Mutating a helical minibinder against an Asgard GRAM domain protein

The starting design was a 93-residue minibinder with three helices, modelled against a GRAM domain-containing protein from the Asgard group. Its second and third helices lay across the target and supplied most of the interface.

Target sequence: MVKKVFQKRISEIRDKFKGKNIIISLNSANFFGQDSYKSRQIRGNGVLVLTQEELYFEMWHPKKVLKIPTTTILKVEITKSFLRKSVFRKLLKVMFQNENGEEEAAAWWVSSLDKWIEELEKVKQ

Starting design: NDSPELKRFRKQLEAKFRKLLKKFEEDFKRAVAAGKSEEELSKLPNKYEVKAQAILAEFKKKNGVTKEEEPSLDELAGKFLDEKFKLFGKLIQ

Co-folded model of the target and the binder:
């Protein structure tokens, strides 16, 4: 039952990367927000996928998609605060140049944080 | 760095979070059996984050937890959240 509810959507997301090498992925990443949302932050769990070409996040609910081409990634770091709030745990923070050419950051809780950092450092320019 | 009092606090708080994690798993499985939607199921991890924050805050107030002791207890809340998200990932796979 649980498997069927989420597995259809997981398969749909995985199909977007058909023919691409998925370096690392997580179906339970927790999105802490991004700078451009300011007071309209939306927290949620979702799928985070890294390929050579992009870091892709899709929230379960509400459906939100964030696509960060690896060529636009400026900095990857660990932080225990985001959007002026201290948090209980270490977060993956990615700084990138958005589609408007502006610098922006987004942050997630992920399992295996050190591995996410390592793989992101390998693909960013 | 851990006084006997801090060790006692940690043990008590760990027990509370262990029970909360079991409750999260039970609630998730019960919601699935009740036919809850993907939307409802995907909100459970955040609901339990709020519960953990409330447990931590109440524990600190009730026990007169000092500023020096807080980081050690905050760490336990962080470990609970790590375990919760890992468990959520297993439950939806």
């Amino acid at each position: 039952m649980v498997k069927k509810v989420f597995q259809k959507r997981i398969s749909e997301i995985r199909d977007k990367f058909k023919g691409k090498n998925i370096i690392i992925s997580l179906n339970s990443a927790n999105f802490f927000g991004q700078d451009s949302y300011k007071s309209r932050q939306i927290r949620g769990n979702g799928v985070l996928v890294l390929t050579q070409e992009e870091l892709y996040f899709e929230m379960w609910h509400p459906k939100k998609v964030l696509k960060i081409p690896t060529t636009t990634i400026l900095k990857v770091e660990i932080t225990k605060s985001f959007l002026r709030k201290s948090v209980f745990r270490k977060l993956l923070k990615v700084m990138f140049q958005n589609e408007n050419g502006e610098e922006e950051a987004a942050a997630w809780w992920v399992s295996s944080l050190d591995k996410w950092i390592e793989e992101l450092e390998k693909v960013k320019q | 760095n851990d006084s006997p009092e801090l060790k006692r606090f940690r043990k008590q708080l760990e027990a509370k979070f262990r029970k909360l994690l079991k409750k999260f798993e039970e609630d998730f499985k019960r919601a699935v059996a009740a036919g809850k939607s993907e939307e409802e199921l995907s909100k459970l991890p955040n609901k339990y984050e709020v519960k953990a924050q409330a447990i931590l805050a109440e524990f600190k107030k009730k026990n007169g937890v000092t500023k020096e002791e807080e980081p050690s207890l905050d760490e336990l809340a962080g470990k609970f959240l790590d375990e919760k998200f890992k468990l959520f990932g297993k439950l939806i796979q």

At one end of the site, binder Glu38, Leu41 and Ile92 rested on a hydrophobic patch formed by target Val5, Phe6 and Trp60. In the middle, the binder crossed the target's polar Asn30 and Asn45 and the neighbouring Trp109. Farther along, binder Glu49 paired with target Arg43 and Arg89, while binder residues including Leu56 and Leu81 gathered around Phe88 in a target loop. All structures and binding effects described here were computed, and none was measured.

Round 1 introduced E49P in the second helix, replacing the glutamate that formed salt bridges with target Arg43 and Arg89. Predicted binding was about the same, and the starting sequence remained the working design. Pro49 made no lasting contact, but binder Ser42 now touched target Phe6 and binder Asn46 hydrogen-bonded to target Asn45. Those gains may have offset the lost charge pairs.

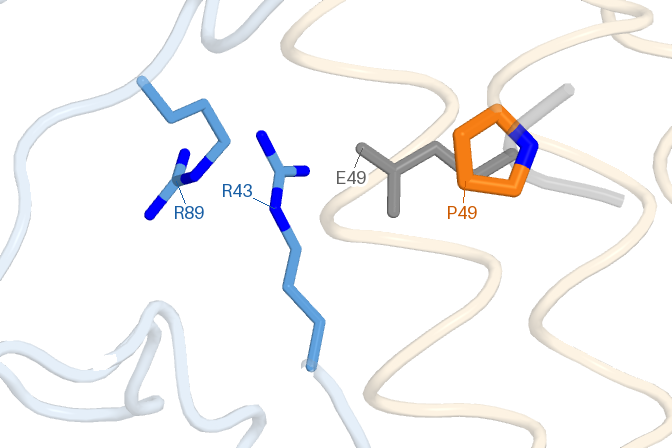
E49P is shown with target Arg43 and Arg89, with the old side chain in gray, the new one in orange and target residues in blue. Here and below, any dashes link polar atoms that lie close in one sampled model; the discussion ignores those that don't recur across predictions.

Round 2 tried E38D+I92V. Binder Glu38 lay against target Val5, Phe6 and Trp60 and formed a salt bridge with Arg9, while Ile92, in the binder's third helix, touched target Phe6, Asn27 and Trp60. The modelled interface neither improved nor deteriorated appreciably, and the pair was set aside. Asp38 reached only Phe6, whereas Val92 met Val5, Phe6 and Trp60. The shorter side chains apparently covered the patch about as usefully as the originals.

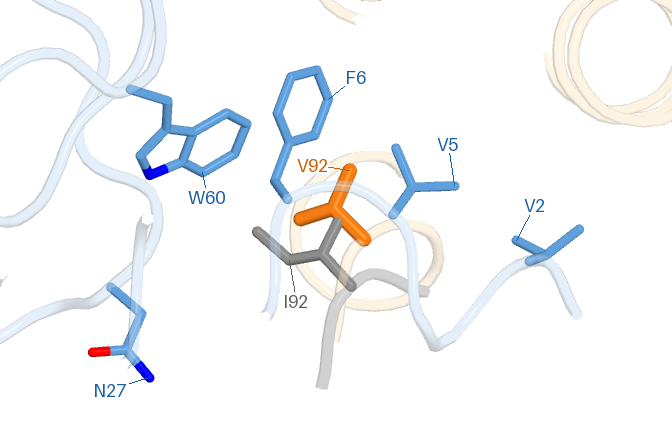
I92V is shown with target Val2, Val5, Phe6, Asn27 and Trp60.

In round 3, E39M replaced a second-helix glutamate that leaned on target His61. The mutation was expected to make little difference and was not kept. Methionine leaned on the same histidine, suggesting that this contact did not depend on a negative charge.

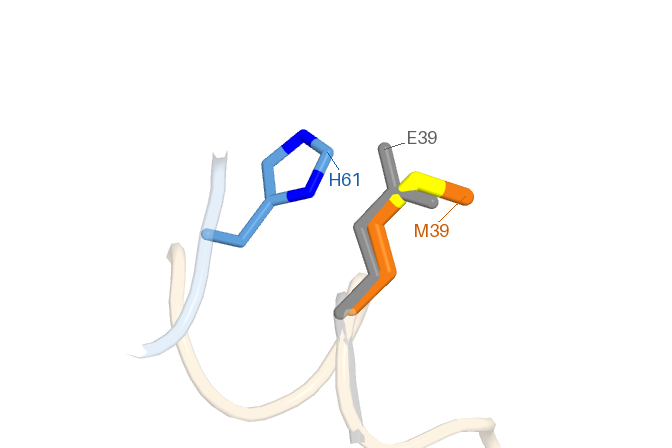
E39M is shown beside target His61.

Round 4 changed both neighbouring glutamates with E38I+E39A. The first had touched target Val5, Phe6, Trp60 and Arg9, and the second target His61. The result was a far better predicted binder and became the working design. Ile38 kept the hydrophobic contacts without the Arg9 salt bridge, and Ala39 still met His61. Binder Ile92 gained a backbone hydrogen bond with target Gln7, while binder Phe28 left target Val2. Burying a carboxylate against nonpolar groups is costly, so isoleucine probably suited the patch better, although its effect was not separated from that of Ala39.

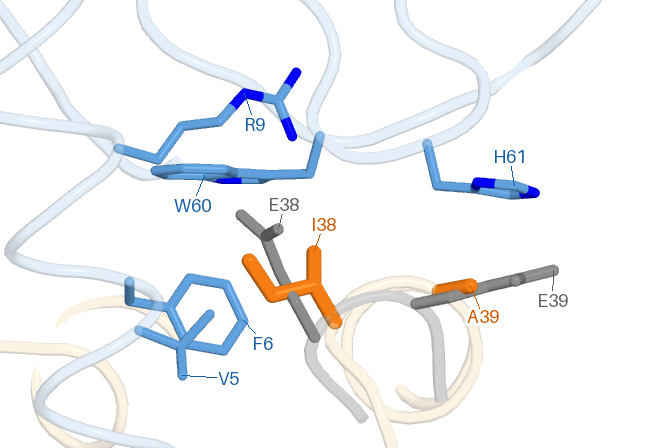
E38I+E39A is shown with target Val5, Phe6, Arg9, Trp60 and His61.

Round 5 combined S42D+K86H. In the second helix, Ser42 had a backbone hydrogen bond with target Asn45 and touched Trp60; in the third, Lys86 lay against target Trp109. This variant was predicted to bind worse and was dropped. Asp42 hydrogen-bonded to Asn45 and stayed against Trp60, but His86 had no stable partner, and binder Pro45 and Phe88 lost their contact with Asn45. The new hydrogen bonds may not have repaid the lost packing and the cost of partly burying a charge.

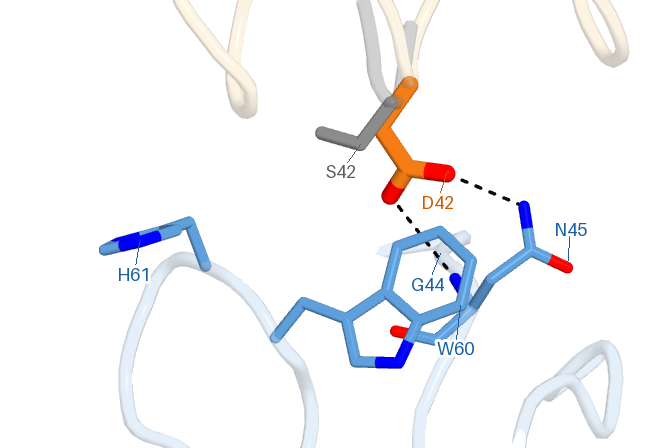
S42D is shown with target Gly44, Asn45, Trp60 and His61.

Round 6 brought in tyrosines with I38Y+F85Y. Binder Ile38 sat on target Val5, Phe6 and Trp60, and third-helix Phe85 on target Asn30 and Trp109. The modelled interface deteriorated sharply, so the working design stood. Both tyrosines kept those partners, with Tyr38 also reaching target Arg9 and Tyr85 hydrogen-bonding to target Arg43. However, binder Ser42 lost its backbone bond with target Asn45, and binder Ile92 left target Asn27. Extra bulk at either position may have shifted the helices.

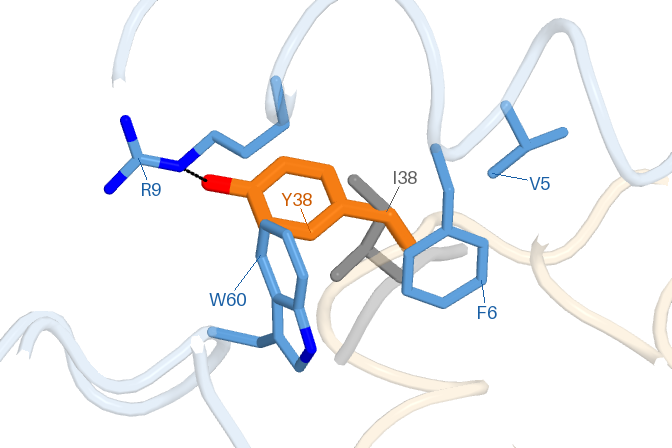
I38Y is shown with target Val5, Phe6, Arg9 and Trp60.

Round 7 shortened the binder's C-terminal residue with Q93N, where glutamine had a backbone hydrogen bond with target Lys3. The mutation was expected to hurt and was discarded. Asn93 kept that bond, yet binder Ser42 lost hold of target Asn45 and Trp60, and binder Ile92 lost its bond with target Gln7. The local contacts did not explain why so small a change reached so far.

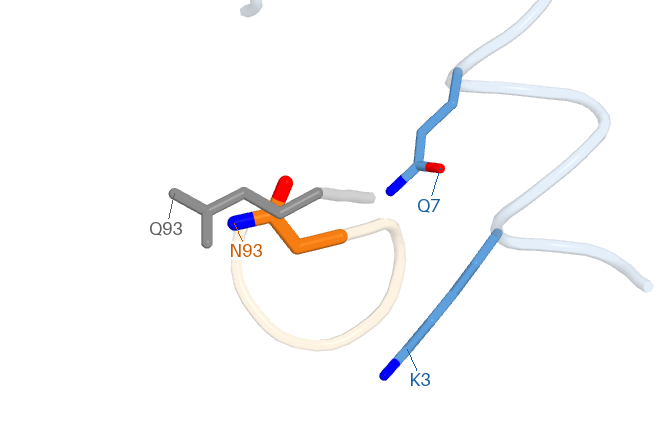
Q93N is shown with target Lys3 and Gln7.

Round 8 placed D82V+I92F in the third helix. Asp82 had a salt bridge with target Arg89 and a hydrogen bond with Trp109, while Ile92 nestled against target Phe6, Asn27 and Trp60 and had a backbone bond with Gln7. The pair was predicted to destabilize the complex greatly and was rejected. The binder could no longer be placed reliably, so new contacts could not be read. Crowding by the phenyl ring and loss of the aspartate's polar bonds were both plausible causes.

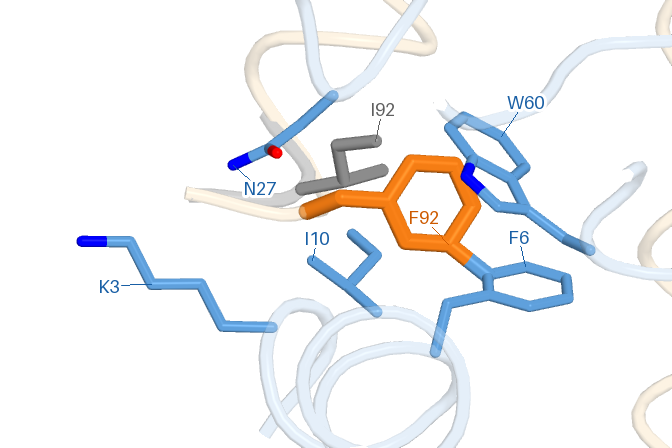
I92F is shown with target Lys3, Phe6, Ile10, Asn27 and Trp60.

Round 9 used I92L+Q93R, altering the same isoleucine on target Phe6, Asn27 and Trp60 along with the terminal glutamine bonded to target Lys3. This was a much poorer predicted binder and was not carried forward. Its position on the target was too uncertain to interpret. Leucine's different branching might have fitted badly, or arginine might have been repelled by Lys3.

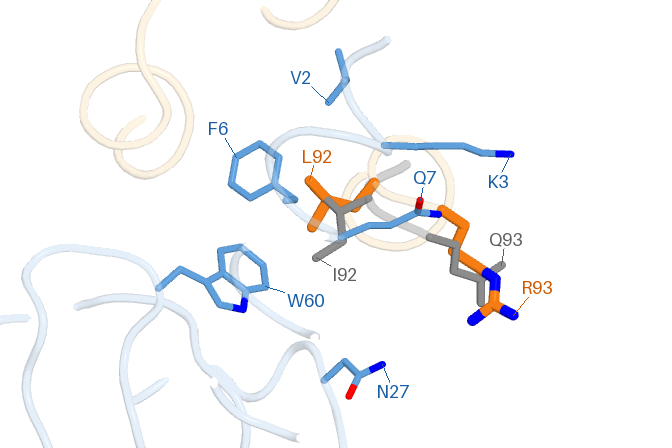
I92L+Q93R is shown with target Val2, Lys3, Phe6, Gln7, Asn27 and Trp60.

Round 10 made the single mutation F85Q, exchanging the ring that lay on target Asn30 and Trp109 for an amide-bearing side chain. The modelled interface improved greatly, and this became the working design. Gln85 kept both contacts and added hydrogen bonds to target Asn30, Asn45 and the backbone of Ser28. Binder Asn46 also bonded to Asn45, although binder Ile92 lost its bond with target Gln7 and binder Asp82 packed less against Trp109. An amide can both donate and accept hydrogen bonds, so glutamine probably satisfied polar groups that phenylalanine had only covered.

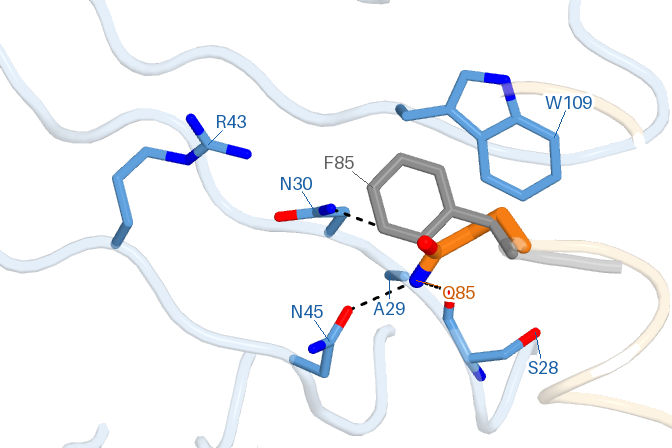
F85Q is shown with target Ser28, Ala29, Asn30, Arg43, Asn45 and Trp109.

In round 11, P45A replaced a second-helix proline resting on target Asn45. The variant was predicted to bind far worse, and proline stayed. Ala45 only grazed Asn45, binder Ser42 lost target Asn45 and Trp60, and binder Leu41 lost target Val2. Alanine usually suits a helix better, but here the proline ring may have supplied both packing and a local shape that held the preceding turn against the target.

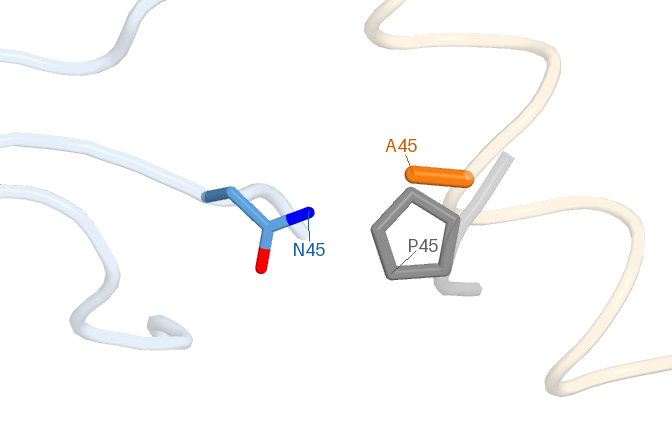
P45A is shown beside target Asn45.

Round 12 tested K36Q+A77V. Lys36, in a binder loop, had no persistent target contact, and third-helix Ala77 only brushed target Phe88. Together the mutations were predicted to destabilize the complex, and neither was kept. Gln36 remained unengaged, while Val77 made fuller contact with Phe88. These contacts did not account for the decline, though valine's weaker preference for helices may have contributed.

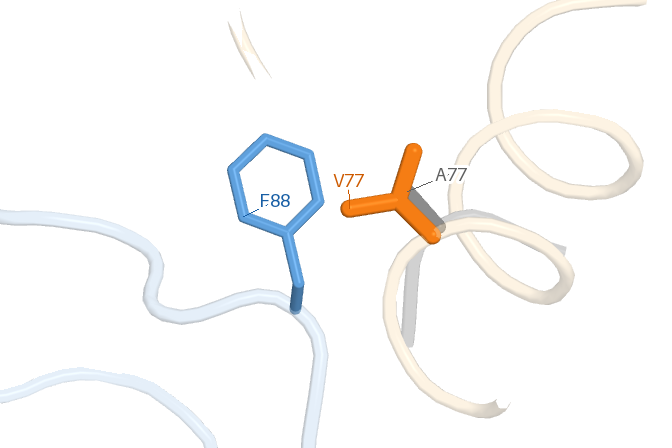
A77V is shown beside target Phe88.

Round 13 paired P45Q+D82V, replacing the proline on target Asn45 and the aspartate hydrogen-bonded to target Trp109. The combination was expected to hurt considerably and was abandoned. Gln45 hydrogen-bonded to Asn45, and Val82 lay against target Arg89 and Trp109. However, binder Ile38 and Ser42 both left target Trp60, and Ser42 lost its backbone bond with Asn45. The resemblance to P45A suggested that removing proline had again unseated this stretch, though Val82 may have shared the blame.

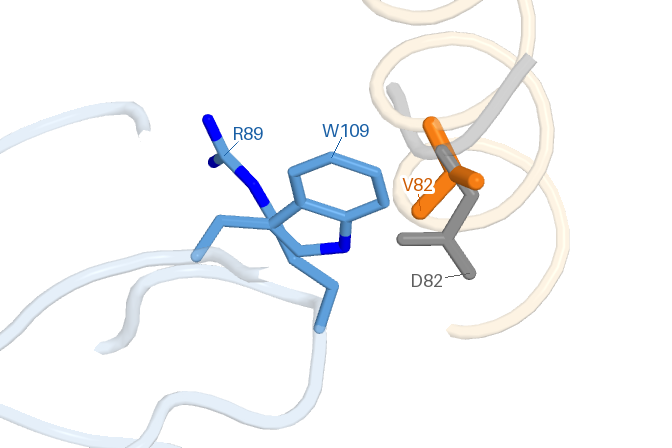
D82V is shown with target Arg89 and Trp109.

Round 14 removed opposite charges with E49Q+K86F. Binder Glu49 had paired with target Arg43 and Arg89, and binder Lys86 had rested on target Trp109. A far poorer predicted binder resulted, leaving the working design unchanged. Gln49 only skimmed target Asn30, Phe32 and Arg43. Phe86 touched target Trp109 and Ser111, and binder Asp82 picked up a salt bridge with Arg89. Because E49P had been tolerated earlier, losing the glutamate's salt bridges was not a sufficient explanation; Phe86 or the altered surroundings may have mattered.

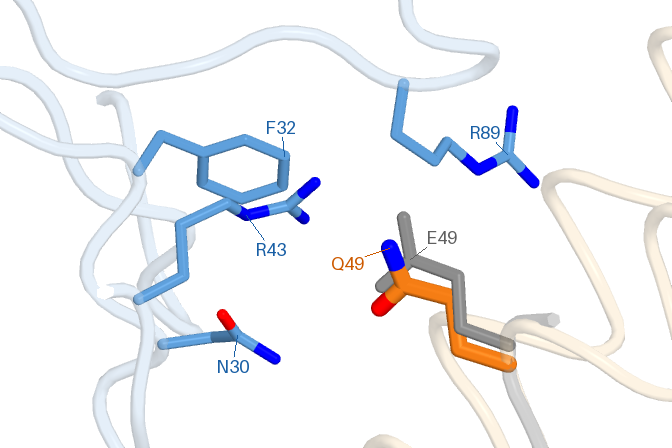
E49Q is shown with target Asn30, Phe32, Arg43 and Arg89.

Round 15 introduced G89T+Q93N. Third-helix Gly89 made only faint contact with target Ser28, as did binder Gln93 with target Lys3 and Gln7. The modelled interface deteriorated, and the pair was dropped. Thr89 hydrogen-bonded to Ser28 and Asn93 to target Gln7 and Asn27, but binder Ile92 left target Trp60 and binder Leu41 left target Val2. Polar bonds at the edge may have been worth less than the hydrophobic packing that was lost.

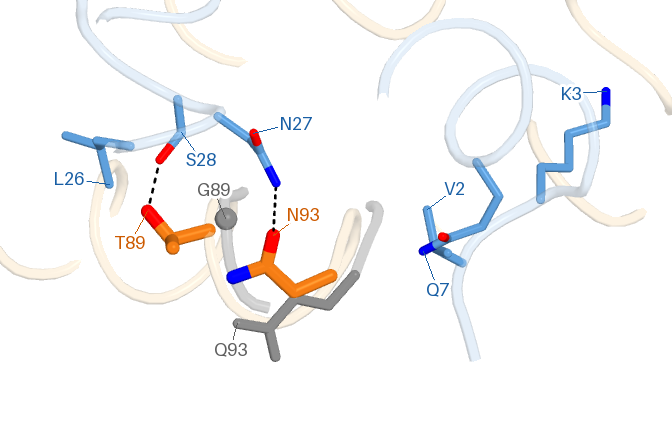
G89T+Q93N is shown with target Val2, Lys3, Gln7, Leu26, Asn27 and Ser28.

Round 16 applied Q93T to the terminal glutamine that lightly touched target Lys3 and Gln7. Predicted binding was essentially unchanged, so glutamine was retained. Thr93 settled against target Asn27 while binder Leu41 lost target Val2, possibly an even trade.

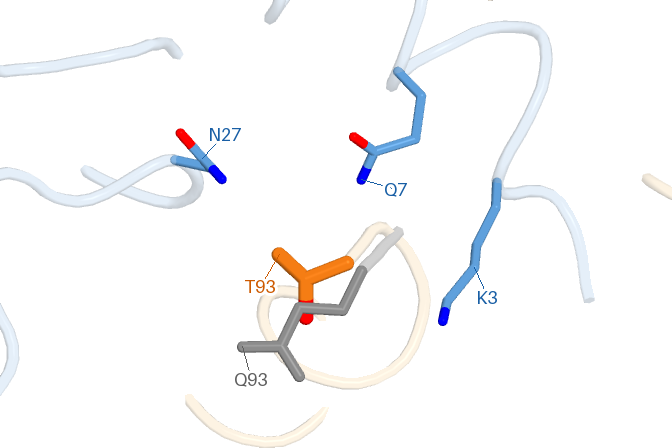
Q93T is shown with target Lys3, Gln7 and Asn27.

The best design overall was the one from round 10, carrying E38I+E39A+F85Q. It was predicted to bind far better than the starting design, and its interface was modelled with confidence.

Final design: NDSPELKRFRKQLEAKFRKLLKKFEEDFKRAVAAGKSIAELSKLPNKYEVKAQAILAEFKKKNGVTKEEEPSLDELAGKFLDEKQKLFGKLIQ

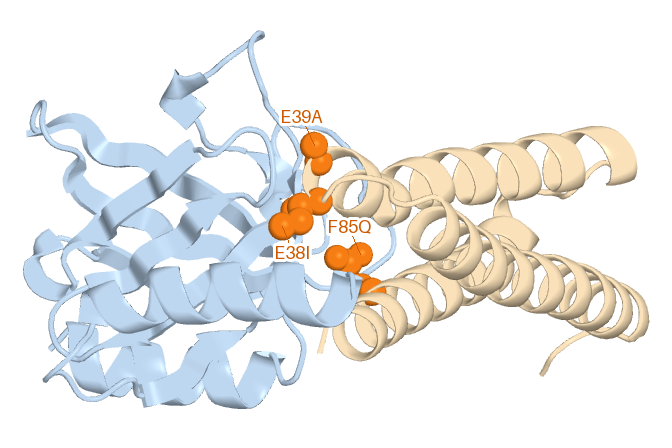
The whole final complex is shown with the target in pale blue, the binder in pale orange and the side chains of E38I+E39A+F85Q as orange spheres.

Against this target, the predictions favored a binder that matched the chemistry of each part of the site. The target's Val5, Phe6 and Trp60 patch suited medium-sized, beta-branched hydrophobic side chains: isoleucine at binder position 38, introduced alongside Ala39, and isoleucine or perhaps valine at 92. The polar centre, around target Ser28, Asn30 and Asn45, suited glutamine at binder position 85, the clearest gain from a single mutation. Beside it, the models favored keeping binder Pro45 and Ser42, whose backbone bond with target Asn45 vanished in several poorer variants. The remaining interface rested largely on binder Asp82 and Lys86 at target Trp109, binder Leu56 and Leu81 at target Phe88, and binder Glu49 at the target's arginines, although that glutamate had been dispensable in the starting design.

The predictions argued against replacing binder Pro45 or putting asparagine at 93. Less certainly, since these mutations came in pairs, they disfavored aromatic rings at binder positions 38 and 92, leucine at 92, aspartate at 42, and replacement of Asp82 or Lys86. Added hydrogen bonds were favored when the packing on target Trp60 and around Asn45 stayed in place.